# Nanobody mutations against a Ruminococcus UPF0122 protein

Target, UPF0122 protein E5Z56_06135 from Ruminococcus: MEKNIENSLLLDFYGELLTDKVRYATEMYYNDDLSLSEIADDMGITRQGVRDLIKRAEGNLQTFEEKLGLHKRFVETQEGLSKLKKSLEETKCVLDKEDKSSVIAKVDEMTLVVNELLNQE

Starting binder, a nanobody: DVQLVESGGGSVQAGGSLRLSCAASGKISGIVAMGWFRQAPGKEREGVAAGYTISDRTYYADSVKGRFTVSLDNAENTVYLQMNSLKPEDTALYYCAALRPVRLNLGSARTYVYWGQGTQVTVSS

In silico complex, binder last:
């Protein structure tokens, strides 16, 4: 069974929606980087039992993201913030040249990014 | 700290209707979704329906589509579940849940889930 970075990230968004046993095994696997055998020994169940819990978790996490989209929203917000940061740096550069119309244009671009973040779904 | 209080559960004959409500109080800023889960005796908890505070999007389990309607009142911080055409299979303890994502640092986040105490729905044949 191969560890998927996407599933690890989805665990941050939806882990508390998983049932206790499923969540416990999955967090040990992804957050603690334990092997199936180590988790099985800790939980007092078979290695196949641990694999089944983790596969169930992975399916649930994908379904929650399909329905709720919290990770997608987080990524879009991060992209918007990165664009804003870049615009702020460029505005400082233009301001050093004392070009008022270029500064106004950069502020307008920042306003568009803010509006996109306010309206994201 | 978020507190969720469910109401509206009870007993009803098959084909009947019930309306559940769940009011959120406390530190409710940042809740982006509210919804309903259920757990029948001897079964695992399953998702039923959810709505977003940040859009009109809603989701339903296949088993309840067309029969149940979720709605949110953002002004009252309350989620409702209208349950029509109830079946004995819908008998379960119904829990309200609220999801609050929190940014931990640059590039990472976590979602806290808050649960209500549950309200019993019993559908007799």
């Amino acid at each position: 069974m191969e560890k998927n970075i996407e599933n690890s990230l989805l665990l941050d968004f939806y882990g508390e929606l998983l049932t206790d046993k499923v969540r416990y095994a999955t967090e040990m696997y992804y957050n603690d980087d334990l092997s199936l055998s180590e988790i099985a020994d800790d939980m007092g169940i078979t290695r196949q039992g641990v694999r089944d819990l983790i596969k169930r978790a992975e399916g649930n996490l994908q379904t929650f993201e399909e329905k709720l989209g919290l990770h997608k929203r987080f990524v879009e917000t991060q992209e918007g913030l990165s664009k804003l940061k870049k615009s702020l740096e460029e505005t400082k550069c233009v301001l050093d040249k004392e070009d008022k119309s270029s500064v106004i244009a950069k502020v307008d671009e920042m306003t568009l990014v803010v509006n996109e973040l306010l309206n994201q779904e | 700290d978020v507190q969720l209080v469910e109401s509206g559960g009870g007993s009803v004959q098959a084909g009947g209707s019930l309306r559940l409500s769940c009011a959120a109080s406390g530190k409710i800023s940042g809740i982006v979704a509210m919804g309903w889960f259920r757990q029948a005796p001897g079964k695992e908890r399953e998702g039923v329906a959810a709505g977003y505070t940040i859009s009109d999007r809603t989701y339903y389990a296949d088993s309840v589509k067309g029969r149940f309607t979720v709605s949110l009142d953002n002004a009252e911080n309350t989620v409702y579940l209208q349950m029509n055409s109830l079946k004995p299979e819908d008998t379960a303890l119904y829990y309200c849940a609220a999801l609050r994502p929190v940014r931990l640092n640059l590039g990472s986040a976590r979602t806290y889930v808050y649960w209500g105490q549950g309200t019993q729905v019993t559908v007799s044949s």

The site was mostly helical, with the target's Phe13, Leu17, Leu68 and Phe74 among charged residues such as Glu16, Arg56 and Lys67. The binder met it with CDR2, CDR3 and part of its framework. Numbering is sequential along each chain, not by an antibody scheme. All structures and binding changes were computed, and none was confirmed by measurement.

Candidate 1. Leucine in place of Ala109 and lysine in place of Val113, both in CDR3, were predicted to hurt binding. Ala109 had rested on the target's Phe13 and Phe74, and Val113 on its Glu16 and Leu17. The candidate could not be docked reliably, so crowding by either larger side chain was only a possible cause.

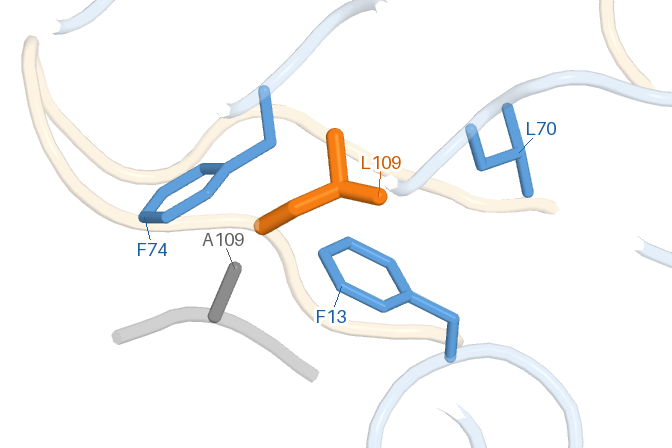
Leucine (orange) in place of Ala109 (gray), with the target's Phe13, Leu70 and Phe74 in blue. These views use one predicted model apiece and draw its polar contacts as dashes; the text follows the consensus of the predictions, so the two can differ.

Candidate 2. Carrying asparagine in place of Tyr52 (CDR2) and glutamate in place of Leu106 (CDR3), the binder was predicted to bind far better than the best design so far. Tyr52 had hydrogen-bonded to the target backbone from Lys67 to Gly69; asparagine bonded only to Leu68. Position 106 lost a marginal contact. The pose shifted, bringing the binder's Val32 and Ala33 onto the target's Leu70, perhaps because removing the ring made room. Both mutations were kept.

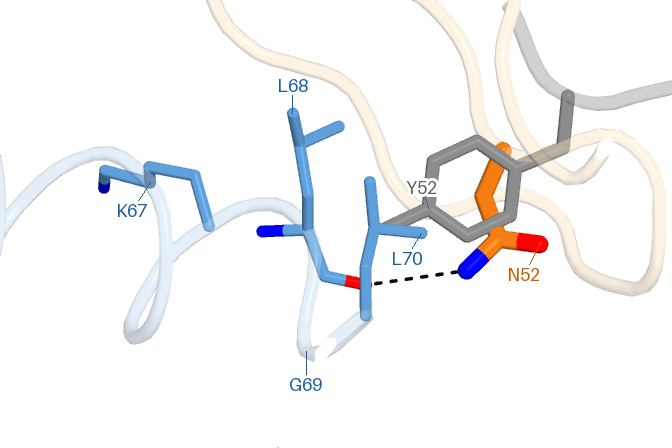
Asparagine in place of Tyr52, beside target residues Lys67 to Leu70.

Candidate 3. With tyrosine in place of both Arg57 (CDR2) and Arg110 (CDR3), the binder was expected to bind about as tightly. Tyr57 gave up arginine's bonds to the target's Glu66 and Lys67 backbone but bonded to its Lys72. Tyr110 added hydrogen bonds to the target's Glu16 and Arg23. Gains and losses may have cancelled, and neither mutation was kept.

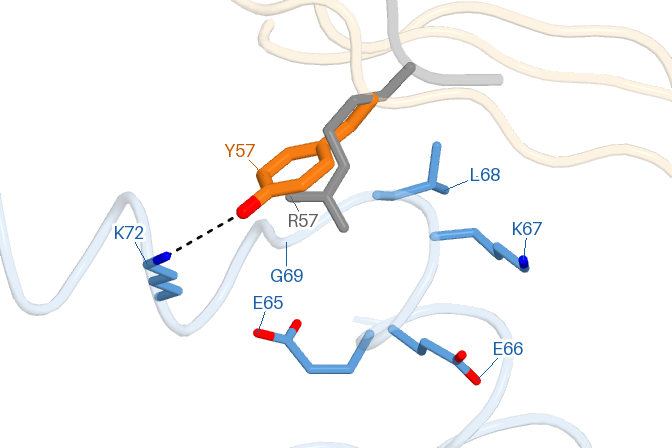
Tyrosine in place of Arg57, with target residues Glu65 to Gly69 and Lys72.

Candidate 4. With threonine in place of Ser29 (CDR1) and aspartate in place of Tyr59 (CDR2), interaction was predicted to be strongly disfavoured. No dependable pose emerged. Ser29 had made no lasting contact, whereas Tyr59 had covered the target's Thr63, Phe64, Lys67 and Leu68. A short, charged side chain on that largely nonpolar patch was the likelier cause.

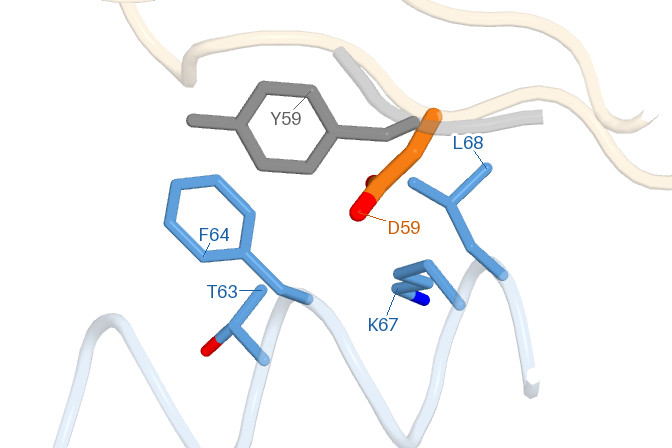
Aspartate in place of Tyr59, laid onto the earlier pose beside the target's Thr63, Phe64, Lys67 and Leu68.

Candidate 5. Arginine in place of Ser108 and glycine in place of Ala109, both in CDR3, were predicted to help binding. Serine had held no steady contact, but arginine lay against the target's Leu9 and formed a salt bridge with its Asp12. Glycine only grazed the phenylalanines that alanine had rested on. The new charge pair or a closer loop fit may have helped, and both mutations were kept.

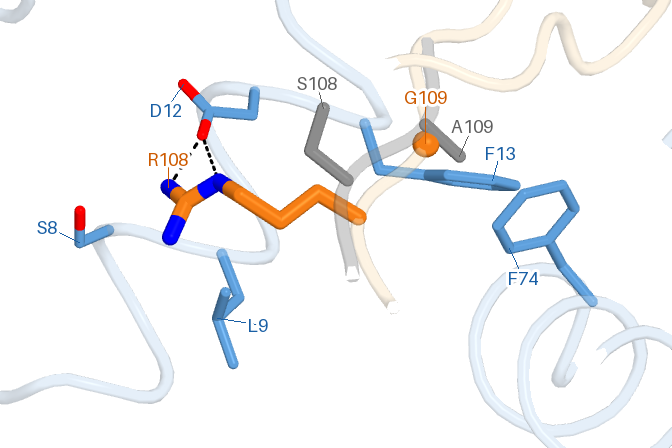
Arginine and glycine in place of Ser108 and Ala109, near the target's Leu9, Asp12, Phe13 and Phe74.

Candidate 6. Carrying glutamate in place of Ser55 (CDR2) and leucine in place of Pro101 (CDR3), the binder was predicted to bind better. Unlike serine, glutamate paired with the target's Arg73, although its Glu76 lay close. Leucine kept proline's contacts with the target's Phe13 and Phe74, possibly filling the space better. The binder's Arg108 lost its salt bridge. Both mutations were carried forward.

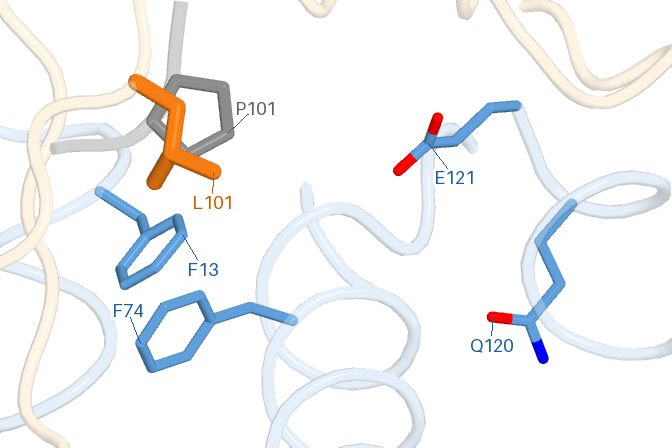
Leucine in place of Pro101, with the target's Phe13, Phe74, Gln120 and Glu121.

Candidate 7. With asparagine in place of Ala33 (CDR1) and methionine in place of Arg57, the binder was expected to bind much less tightly. Ala33's nonpolar contact with the target's Leu70 disappeared. Methionine could not reproduce arginine's hydrogen bonds to the target backbone from Glu66 to Leu68, and the binder's Asn52 lost its bond too. Either mutation could have loosened this region.

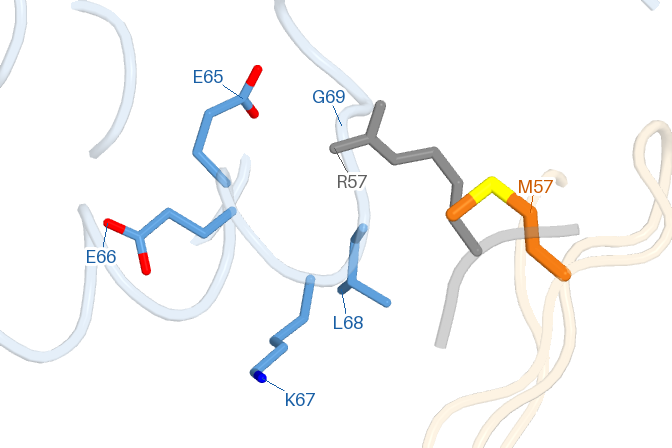
Methionine in place of Arg57, beside target residues Glu65 to Gly69.

Candidate 8. With valine in place of Asn52 and isoleucine in place of Tyr112 (CDR3), interaction was predicted to be essentially unaffected. Valine traded a hydrogen bond for packing against the target's Leu68 and Leu70, suggesting that compactness mattered more than polarity there. Position 112 only brushed the target's Glu16 either way. Neither mutation was kept.

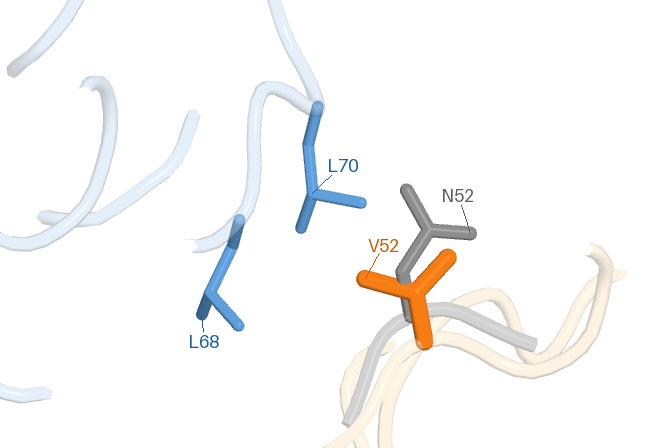
Valine in place of Asn52, with the target's Leu68 and Leu70.

Candidate 9. Tryptophan in place of Gly107 and methionine in place of Thr111, both in CDR3, were predicted to hurt binding badly. Tryptophan added bulk but little contact. Methionine lay against the target's Phe13 and Leu70 but lost threonine's hydrogen bonds to the backbone of its Asp12 and Phe13, which may have anchored the loop.

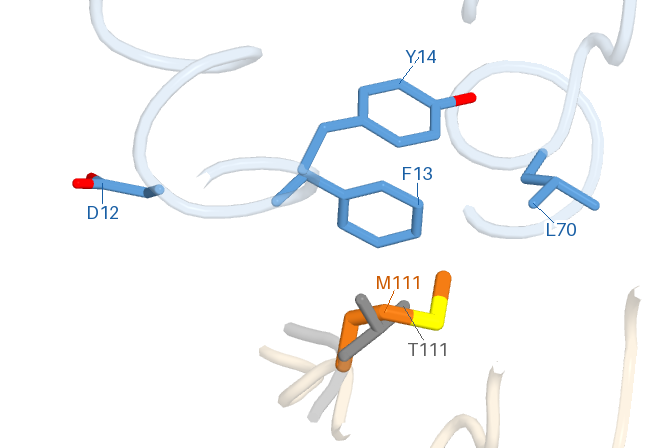
Methionine in place of Thr111, with the target's Asp12, Phe13, Tyr14 and Leu70.

Candidate 10. Carrying leucine in place of Glu55 and tryptophan in place of Leu99 (CDR3), the binder was predicted to bind far worse. The salt bridge to the target's Arg73 vanished. Leu99 had fitted against the target's Tyr14 and Leu17, while tryptophan met only Leu17. Its bulk may have displaced the framework, where the binder's Glu44 parted from the target's Arg56.

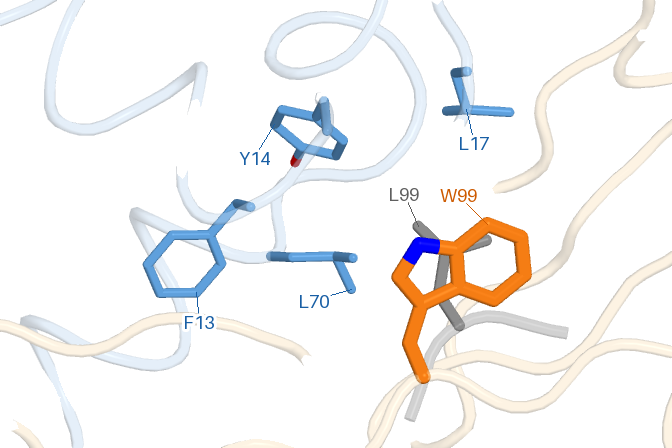
Tryptophan in place of Leu99, with the target's Phe13, Tyr14, Leu17 and Leu70.

Candidate 11. With leucine in place of both Tyr59 and Arg103 (CDR3), the binder was expected to bind much less tightly. Leu59 no longer reached the target's Thr63. Leu103 stayed on the target's Phe74 but lacked arginine's hydrogen bond to its Gln78. Nonpolar contact alone apparently fell short at one or both positions.

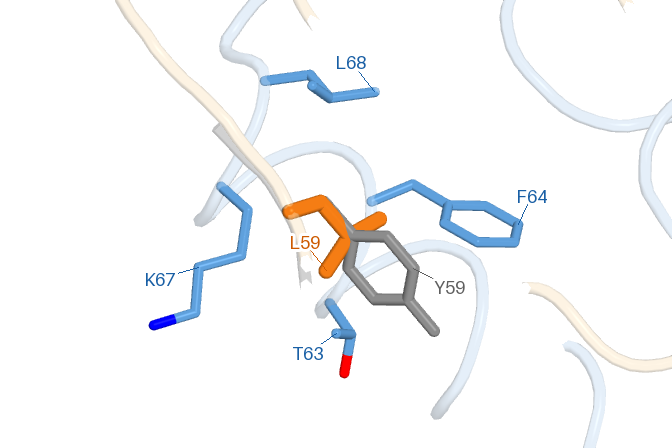
Leucine in place of Tyr59, with the target's Thr63, Phe64, Lys67 and Leu68.

Candidate 12. With methionine in place of Arg57 and lysine in place of Tyr59, interaction was predicted to be strongly disfavoured. Methionine again made no backbone bonds, and lysine touched only the target's like-charged Lys67. Neither covered the target's Leu68, so CDR2 probably lost much of its hold.

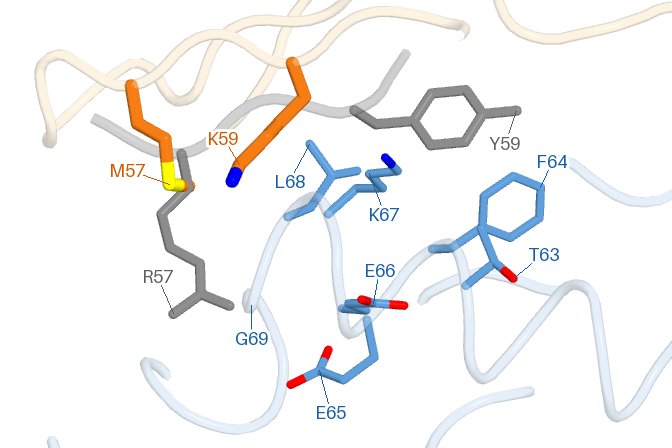
Methionine and lysine in place of Arg57 and Tyr59, beside target residues Thr63 to Gly69.

Candidate 13. Proline in place of Gly107 and glutamate in place of Arg110 were predicted to hurt binding. Like glycine, proline scarcely met the target, though it may have constrained the loop. Arg110 had formed a salt bridge with the target's Glu16; glutamate lost it and sat beside the target's Asp12, where repulsion was likely.

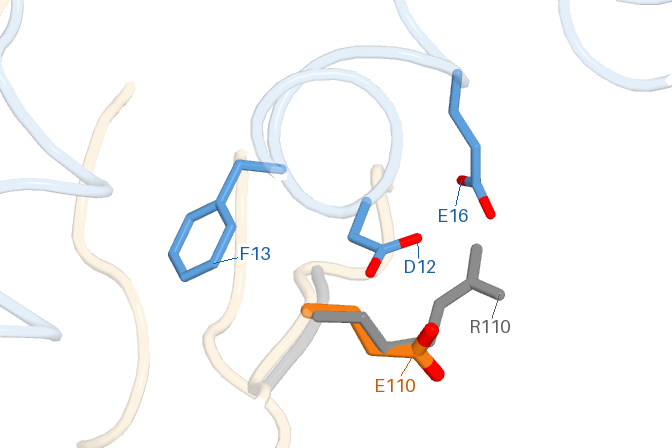
Glutamate in place of Arg110, with the target's Asp12, Phe13 and Glu16.

Candidate 14. Carrying leucine in place of Ile54 and serine in place of Thr58, both in CDR2, the binder was predicted to bind much like the best design so far. Position 54 left the target's Glu121 to graze its Arg73, and position 58 remained peripheral. Both conservative mutations seemed tolerated, but neither was kept.

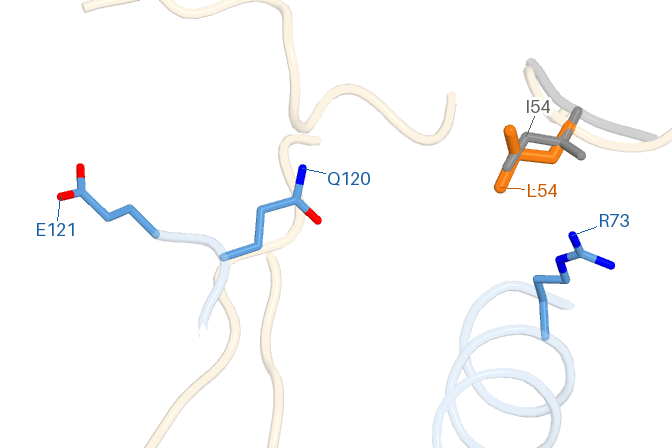
Leucine in place of Ile54, with the target's Arg73, Gln120 and Glu121.

Candidate 15. With arginine in place of Tyr59 and glycine in place of Leu101, the binder was expected to bind far less tightly. Arginine retained the target's Phe64 and Lys67 but not its Thr63 or Leu68. Glycine left the target's Phe13 and Phe74 altogether. Nonpolar packing thus shrank in two places, plausibly explaining the drop.

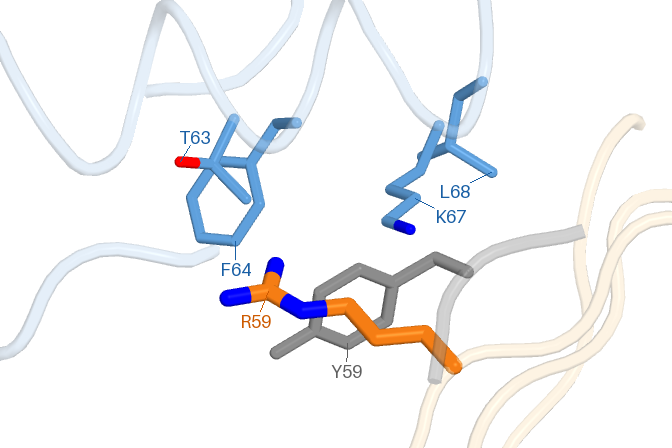
Arginine in place of Tyr59, with the target's Thr63, Phe64, Lys67 and Leu68.

Candidate 16. With tyrosine in place of Arg57 and methionine in place of Gly109, interaction was predicted to be strongly disfavoured. Tyrosine lay on the target's Leu68 and Gly69 without arginine's hydrogen bonds. Methionine pressed on the target's Phe74, and the binder's Arg103 lost its bond to the target's Gln78. Since Tyr57 had been tolerated in candidate 3, bulk at 109 was the stronger suspect, though the accompanying mutations differed.

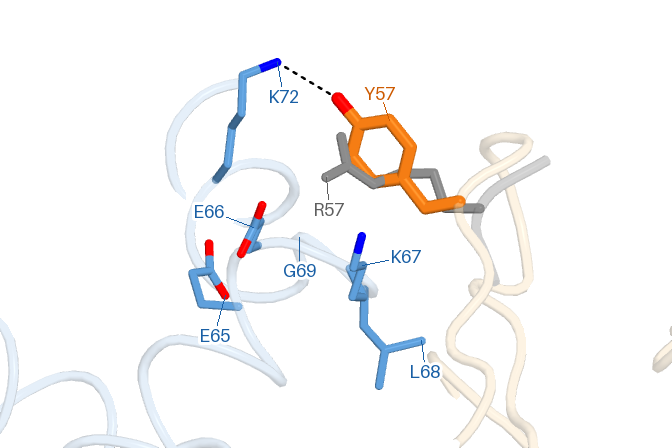
Tyrosine in place of Arg57, with target residues Glu65 to Gly69 and Lys72.

The best design overall was candidate 6, predicted to bind far better than the start, with a confidently modelled interface. It carried Asn52, Glu55, Leu101, Glu106, Arg108 and Gly109.

Final sequence: DVQLVESGGGSVQAGGSLRLSCAASGKISGIVAMGWFRQAPGKEREGVAAGNTIEDRTYYADSVKGRFTVSLDNAENTVYLQMNSLKPEDTALYYCAALRLVRLNEGRGRTYVYWGQGTQVTVSS

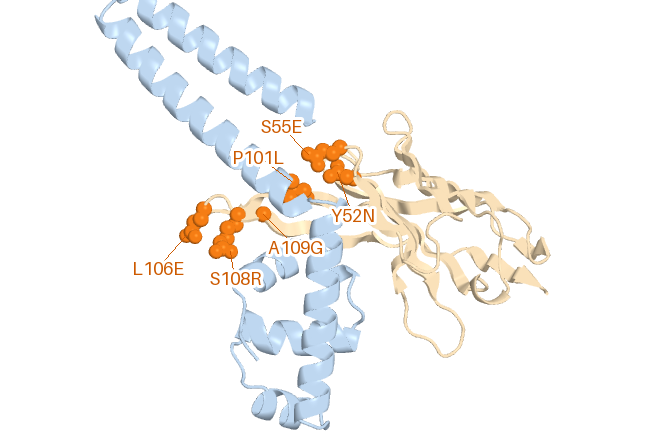
The final complex, with the target pale blue, the binder pale orange and side chains differing from the start as orange spheres.

Because mutations came in pairs, preferences at single positions remained inferences. In CDR2, the predictions favoured a compact residue at 52, tyrosine at 59 over the target's Phe64 and Leu68, arginine at 57 bonding to the nearby target backbone, and glutamate at 55 facing the target's Arg73.

In CDR3, they favoured leucine at 99 against the target's Tyr14 and Leu17, leucine at 101 against its Phe13 and Phe74, and threonine at 111 along its backbone. Arginine suited 103, by the target's Gln78, and 108 and 110, near its acidic Asp12 and Glu16. The binder's unmutated framework residues Phe37, Glu44, Arg45 and Trp115 held the region around the target's Leu17 and Arg56.

The predictions argued against replacing Tyr59, adding bulk at 99, 107 or 109, removing the side chain at 101, and placing methionine at 57 or an acid at 110.